# Fitting a minibinder to an acidic helical surface

How does a small protein grip a surface where negative charges lie among hydrophobic side chains? Covering the hydrophobic groups is favorable, but taking water away from a carboxylate is costly unless a new partner replaces it. This site, on an IrrE N-terminal-like domain-containing protein from Bacillota, poses that problem to a 92-residue minibinder.

Target sequence: MNGILEFIKEVCEDLCISIPDSIVTDDKKFNQGTQLAALAYENEKSILYLRTKYEYGDVDMAFAIAHELRHKYQIDTHVFDFDNYKTSDKLSIREYNLQSEEVDANAYAYIVLLDFFKLKVDFKLLLKDDVVADTIMKRVDVIVENEYEYE

Starting binder: GFFFRRDGSASSEGLTPQERRLKVAARKSAIILRMYYGEAEKDPKVREVLRNIRSANAEQLREYARVLIEQLKKIDKPVARRHIKILRKLLQ

In silico complex, binder last:
Amino acid sequence: MNGILEFIKEVCEDLCISIPDSIVTDDKKFNQGTQLAALAYENEKSILYLRTKYEYGDVDMAFAIAHELRHKYQIDTHVFDFDNYKTSDKLSIREYNLQSEEVDANAYAYIVLLDFFKLKVDFKLLLKDDVVADTIMKRVDVIVENEYEYE
Amino acid sequence: GFFFRRDGSASSEGLTPQERRLKVAARKSAIILRMYYGEAEKDPKVREVLRNIRSANAEQLREYARVLIEQLKKIDKPVARRHIKILRKLLQ
């Protein structure tokens, strides 16, 4: 747990956002075997839910955390489109992953894993959808091109 | 364990503000290099730079930035060209 909290703090520093108001381990929030983390807002307080019982490795959890913290960034900077964003149960896998919020969050998580773990995620292998994978990697290029200018 | 140990996260102590900006620019240049020119890692000097950049002191950081500039020249992308300019400005 200490390493996870330290990782969360460093990603939040990188994003220039506050850490979530609560970080909660709660397996009951997760109804599928693949979801490892979830961000929620309750009464304007942010909650990061973490799964404890999973078959994936620490790198997969790090990716999931970075993905959710990028959603916190999107929300905190008012670019998350709550009116049009749809949850995974309402869309095909391709449609869900092509939403700009998901593309951006996956692209940021790619950068975090490359920067923090020196790991190059292969979205073509993981997602088995070249259109989605290529879209995410184009967003990686855009983040690298544009957000480094803010330094 | 839960996380791999990360290189150099607490190593900015003893750096001036310009040296800290140089370190950030060098870290981001290393990301660009890893993304677009993996062939660079065949050079042992480049591997040394990429491994040690987070923990670099001021003198090492300046040397590493010069190595990164030479590698970035091999990438035909606007972001690489812009980072060459940023690194050069911070080395002045």

All structures and outcomes here are computed rather than measured, with each effect judged by comparing how a structure prediction model scores the interfaces. Each round changes the working design, the best binder so far, and is compared with it.

## Round 1: F3V and V79R

What follows from changing F to V at position 3 and V to R at position 79?

Prediction: The pair is expected to reduce affinity and is dropped. The binder's loop residue F3 only grazes target D58 and F117, while V79, in helix 5, rests against target V144 and E145. A long, charged arginine may fit poorly there, but the variant cannot be placed reliably, and neither change is isolated.

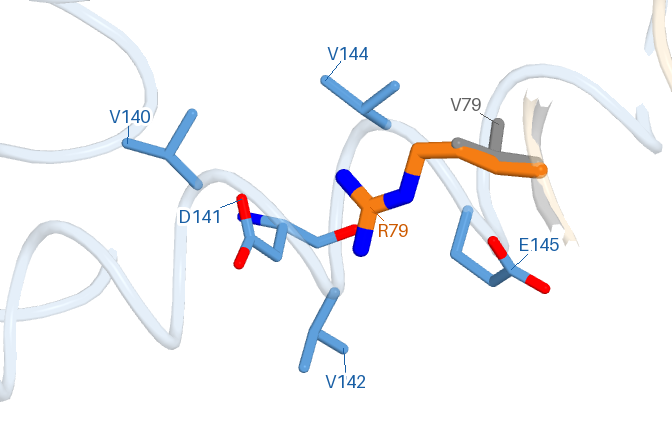
V79R is overlaid on the earlier pose, with the old side chain gray, the new one orange and target residues, including V144 and E145, blue. Dashes in these pictures mark polar contacts in a single prediction; the description keeps to bonds found in a majority of the models.

## Round 2: Y36N, V79R and H83P

How does the binder fare with Y to N at position 36, V to R at position 79 and H to P at position 83?

Prediction: This variant is inferior by the score, so the starting design stays. Before the changes, Y36 in helix 1 hydrogen-bonds to target D141, and H83 in helix 5 brushes target Y148. The model finds no trustworthy arrangement afterward. Asparagine's short reach, arginine's bulk and proline's tendency to break helices could each contribute.

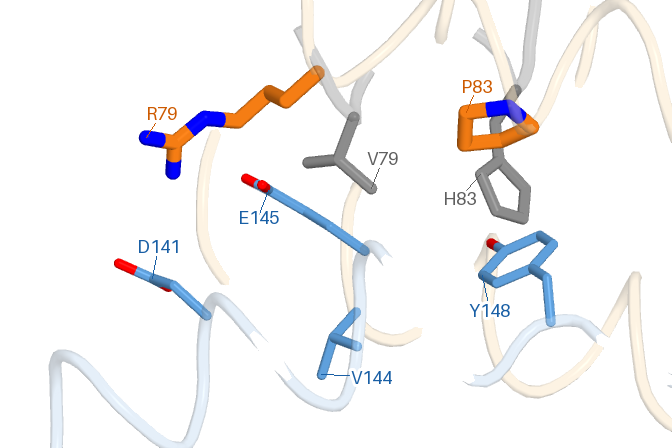
V79R and H83P appear with target D141, V144, E145 and Y148.

## Round 3: F2N

Does F to N at position 2 make a difference?

Prediction: The change is predicted to be harmless, but offers no gain and is not kept. The binder's loop residue F2 lies against target I4 and D58, with a backbone hydrogen bond to the latter. Asparagine hardly reaches D58, but binder F3 settles against that residue and may compensate.

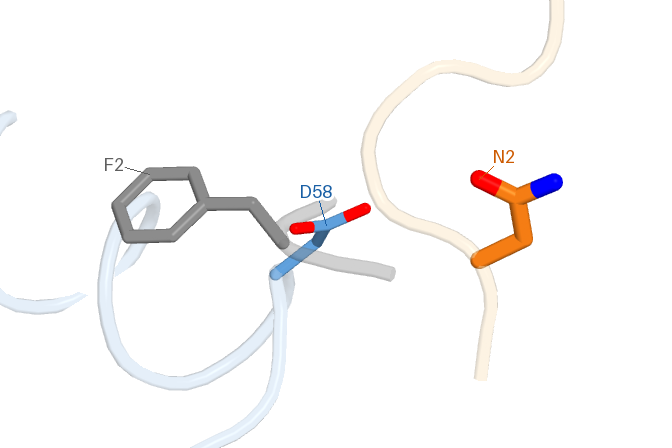
F2N is shown near target D58, with the old binder overlaid on the new pose.

## Round 4: R6H and I31V

What comes of R to H at position 6 together with I to V at position 31?

Prediction: The pair is expected to enhance affinity greatly, and both changes enter the working design. In the binder's loop, R6 has no lasting partner, whereas H6 lies against target F7 and F116 and hydrogen-bonds to E10. Nearby, binder F4 gains contact with target F7, D58 and A62. In helix 1, valine keeps isoleucine's contacts with target D115 and Y148. Histidine's polar ring plausibly suits a patch that is both aromatic and acidic, though the credit belongs to the pair.

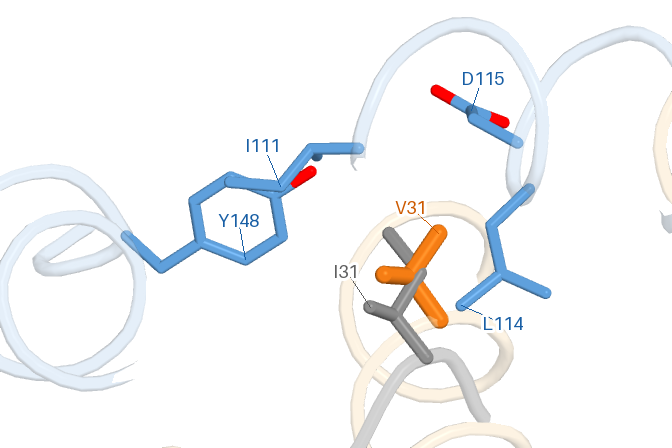
I31V is drawn with target I111, L114, D115 and Y148.

## Round 5: M35I

How does M to I at position 35 affect the design?

Prediction: Isoleucine is predicted to be helpful and is carried forward. From helix 1, methionine reaches target L114, V140 and V144, while isoleucine keeps only L114. Elsewhere, binder K28 gains a salt bridge to target D14, and binder R54 a hydrogen bond to the backbone of target D115. A shorter, less flexible side chain may let the helix seat better.

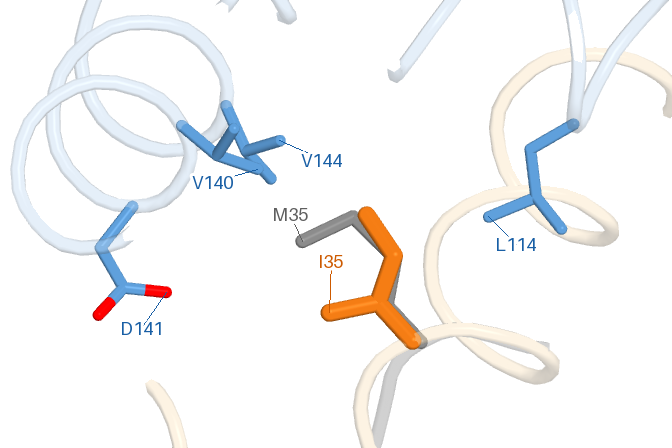
M35I appears beside target L114, V140, D141 and V144.

## Round 6: H83K

What does H to K at position 83 do?

Prediction: The variant is about level by the score, so histidine stays. Its hydrogen bond to the backbone of target Y148 gives way to lysine resting against the same residue, apparently an even trade.

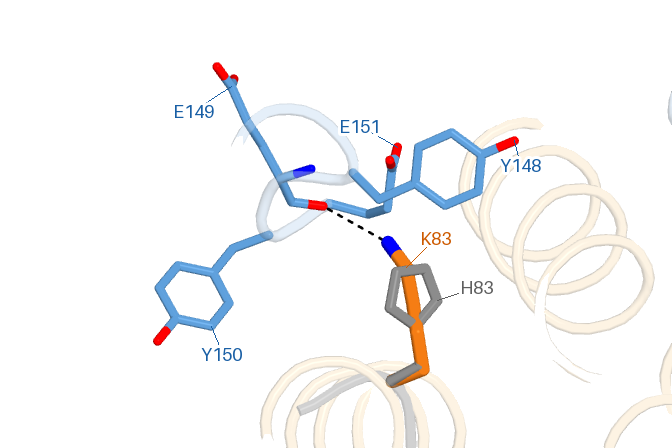
H83K is shown with target Y148, E149, Y150 and E151.

## Round 7: F2K, V79K and H83I

What happens with F to K at position 2, V to K at position 79 and H to I at position 83?

Prediction: The combination is predicted to be very harmful and is set aside. Binder F2, now nestled against target I4, L50, T52 and M61, becomes a lysine that merely skims target M1. Binder K79 forms a salt bridge with target E145 but gives up valine's contact with V144 and backbone hydrogen bond to E145. Binder I83 loses the bond to target Y148, and the whole binder shifts. The new charge pair seems unable to offset these combined losses.

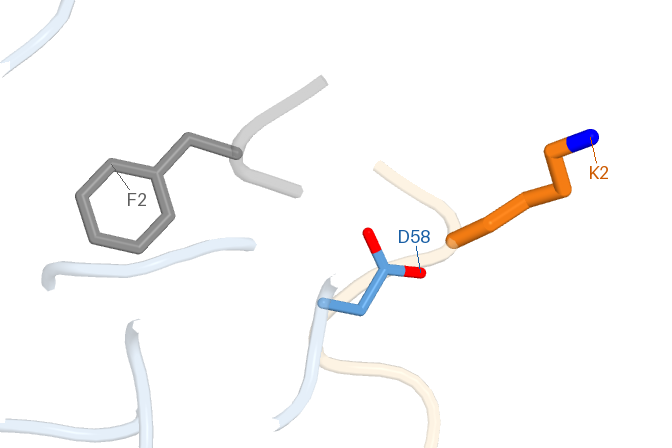
F2K appears with target D58, the old binder superimposed on the new pose.

## Round 8: F2H

Where does F to H at position 2 leave the design?

Prediction: Affinity is expected to stay about the same, and the change is not adopted. Histidine gives up phenylalanine's packing and only grazes target D58. As in round 3, this suggests that the interface depends little on position 2.

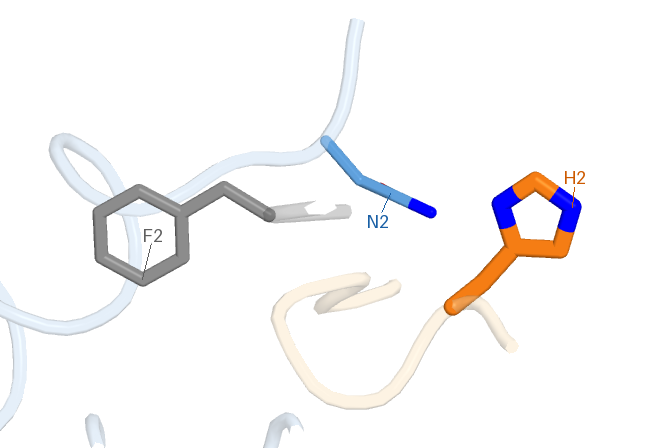
F2H is drawn near target N2, with the old binder placed on the new pose.

## Round 9: G1L, R27N and L50V

What is the effect of G to L at position 1, R to N at position 27 and L to V at position 50?

Prediction: The variant is far inferior by the score, and the working design stands. In helix 1, R27's salt bridge to target D115 becomes a hydrogen bond from neutral asparagine. In helix 3, position 50 loses its backbone hydrogen bond to target K118. Position 1 makes little contact either way. Removing a positive charge beside an acid is a plausible cost, but its share is unknown.

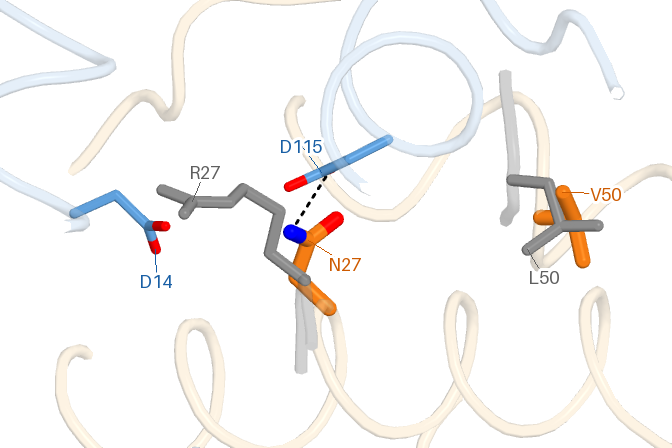
R27N and L50V are shown with target D14 and D115.

## Round 10: R34L

How does the interface respond to R to L at position 34?

Prediction: Leucine is expected to enhance affinity and joins the working design. Like arginine, it lies against target L114 and K118 from helix 1 and keeps the backbone hydrogen bond to K120. Binder V31 also gains contact with target L114, and binder L50 with target K118. Leucine may supply the useful hydrocarbon without putting a positive charge near the target's lysines.

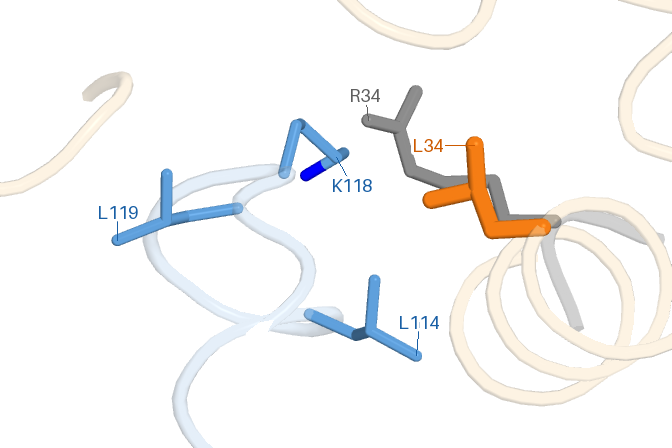
R34L appears with target L114, K118 and L119.

## Round 11: S12Y, P78R and H83K

What results from S to Y at position 12, P to R at position 78 and H to K at position 83?

Prediction: The trio is superior by the score, and all three are kept. In helix 5, P78 hardly meets target E145, whereas R78 forms a salt bridge with target E149. Binder K83 hydrogen-bonds to the backbone of target Y150 as well as Y148, while the loop's Y12 just brushes target E10. Binder R21, R27 and K77 gain salt bridges to target E151, E10 and E145, respectively. Better charge matching may explain the gain, but no single change can claim it, and K83 alone makes little difference in round 6.

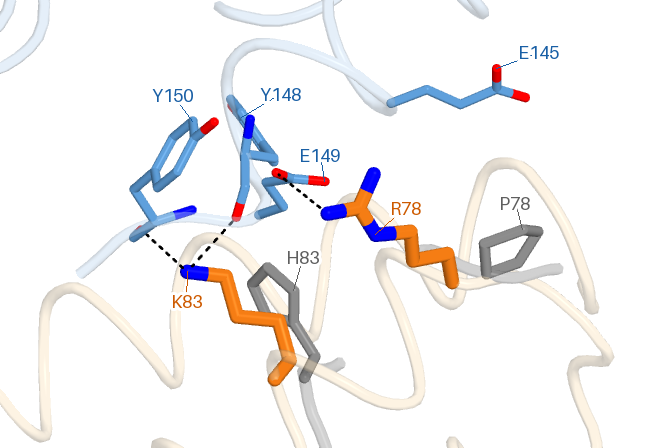
H83K and P78R are drawn with target E145, Y148, E149 and Y150.

## Round 12: F2Y

Does F to Y at position 2 alter the outcome?

Prediction: Tyrosine is predicted to be harmless but no better, so phenylalanine remains. Packing against target I4 gives way to a glancing contact with D58, again suggesting a tolerant loop position.

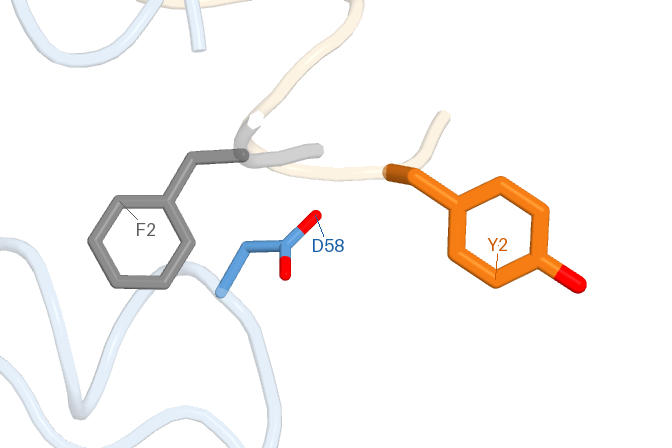
F2Y is shown beside target D58, with the old binder overlaid on the new pose.

## Round 13: R78K

How does R to K at position 78 compare?

Prediction: The two are roughly tied by the score, and arginine stays. Both form a salt bridge with target E149, so the charge probably matters more than the group carrying it.

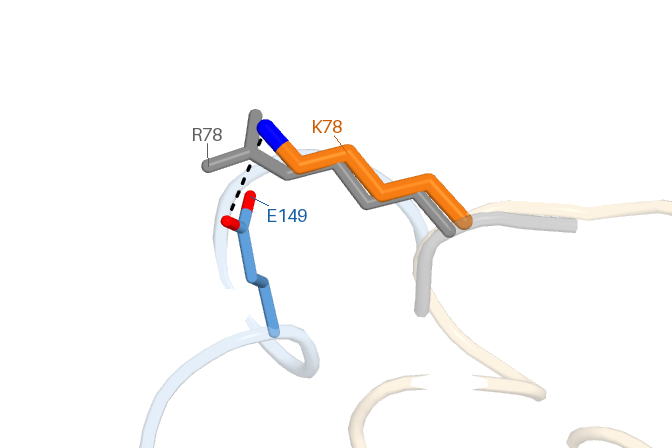
R78K appears with target E149.

## Round 14: Y36N

What does Y to N at position 36 do on its own?

Prediction: It is expected to reduce affinity sharply and is rejected. Tyrosine hydrogen-bonds to target D141, while asparagine finds no stable partner. The binder shifts, losing salt bridges to target E151 and E10 and V31's contact with target L114. Asparagine can donate hydrogen bonds too, so tyrosine's reach and rigid ring seem to be what anchor the binder.

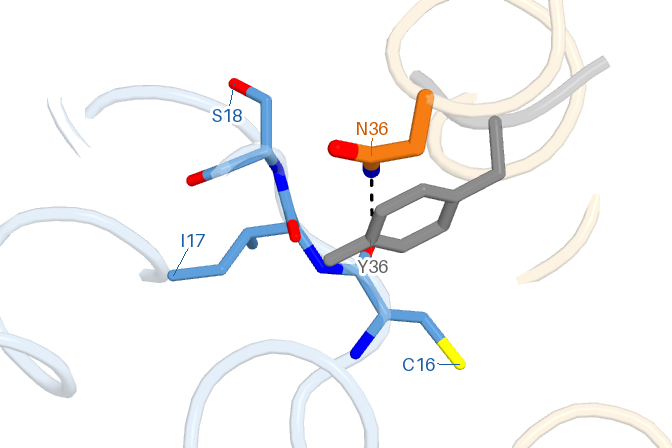
Y36N is drawn with target C16, I17 and S18, the old binder superimposed on the new pose.

## Round 15: R54Y

What follows from R to Y at position 54?

Prediction: The change is predicted to be harmful, and arginine is retained. From helix 3, R54 forms salt bridges with target E10 and D115 and leans on F116. Tyrosine keeps the F116 contact and hydrogen-bonds to D115 and the target backbone, but these neutral interactions apparently cannot replace a positive charge between two acids.

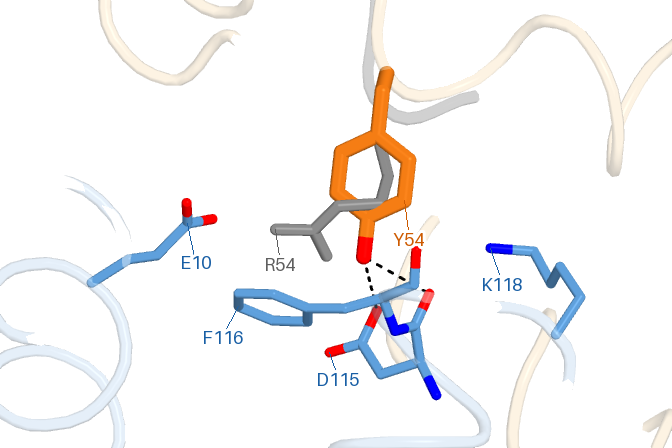
R54Y is shown with target E10, D115, F116 and K118.

## The resulting design

The best design overall comes from round 11 and is far superior to the start by the score. It carries R6H, S12Y, I31V, R34L, M35I, P78R and H83K, and its interface is modelled with confidence.

Final binder: GFFFRHDGSASYEGLTPQERRLKVAARKSAVILLIYYGEAEKDPKVREVLRNIRSANAEQLREYARVLIEQLKKIDKRVARRKIKILRKLLQ

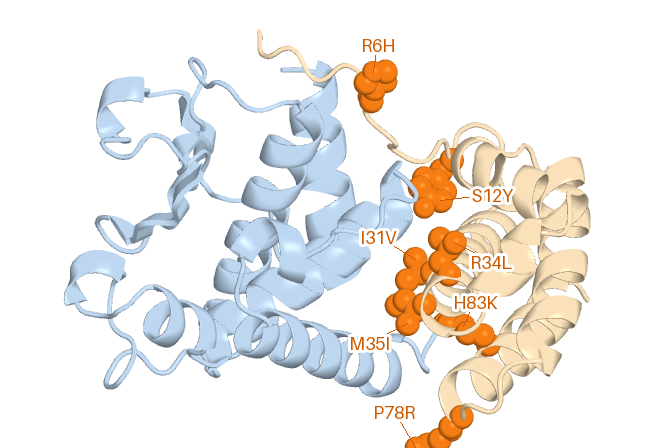
The whole complex shows the target in pale blue and the binder in pale orange, with side chains that differ from the start as orange spheres.

## What this target wants from a binder

The predictions favor a compact hydrophobic center on helix 1: binder V31, L34 and I35 around target L114, with K28 and I32 against target Y148. Beside it, they favor tyrosine at position 36 to reach target D141.

Around that center, they favor positive side chains facing acids. Binder R27 and R54 pair with target E10 and D115, while R21, K77 and either arginine or lysine at 78 meet target E151, E145 and E149. Binder V79 covers target V144, and K83 bonds to the nearby target backbone. Histidine at 6 is favored together with V31, though it keeps no steady contact in the final model. Position 2 tolerates asparagine, histidine and tyrosine.

The predictions argue most directly against asparagine at 36 and tyrosine at 54. They also caution against a neutral residue at 27, a long charged one at 79, and proline or isoleucine at 83, although that evidence comes only from combined changes.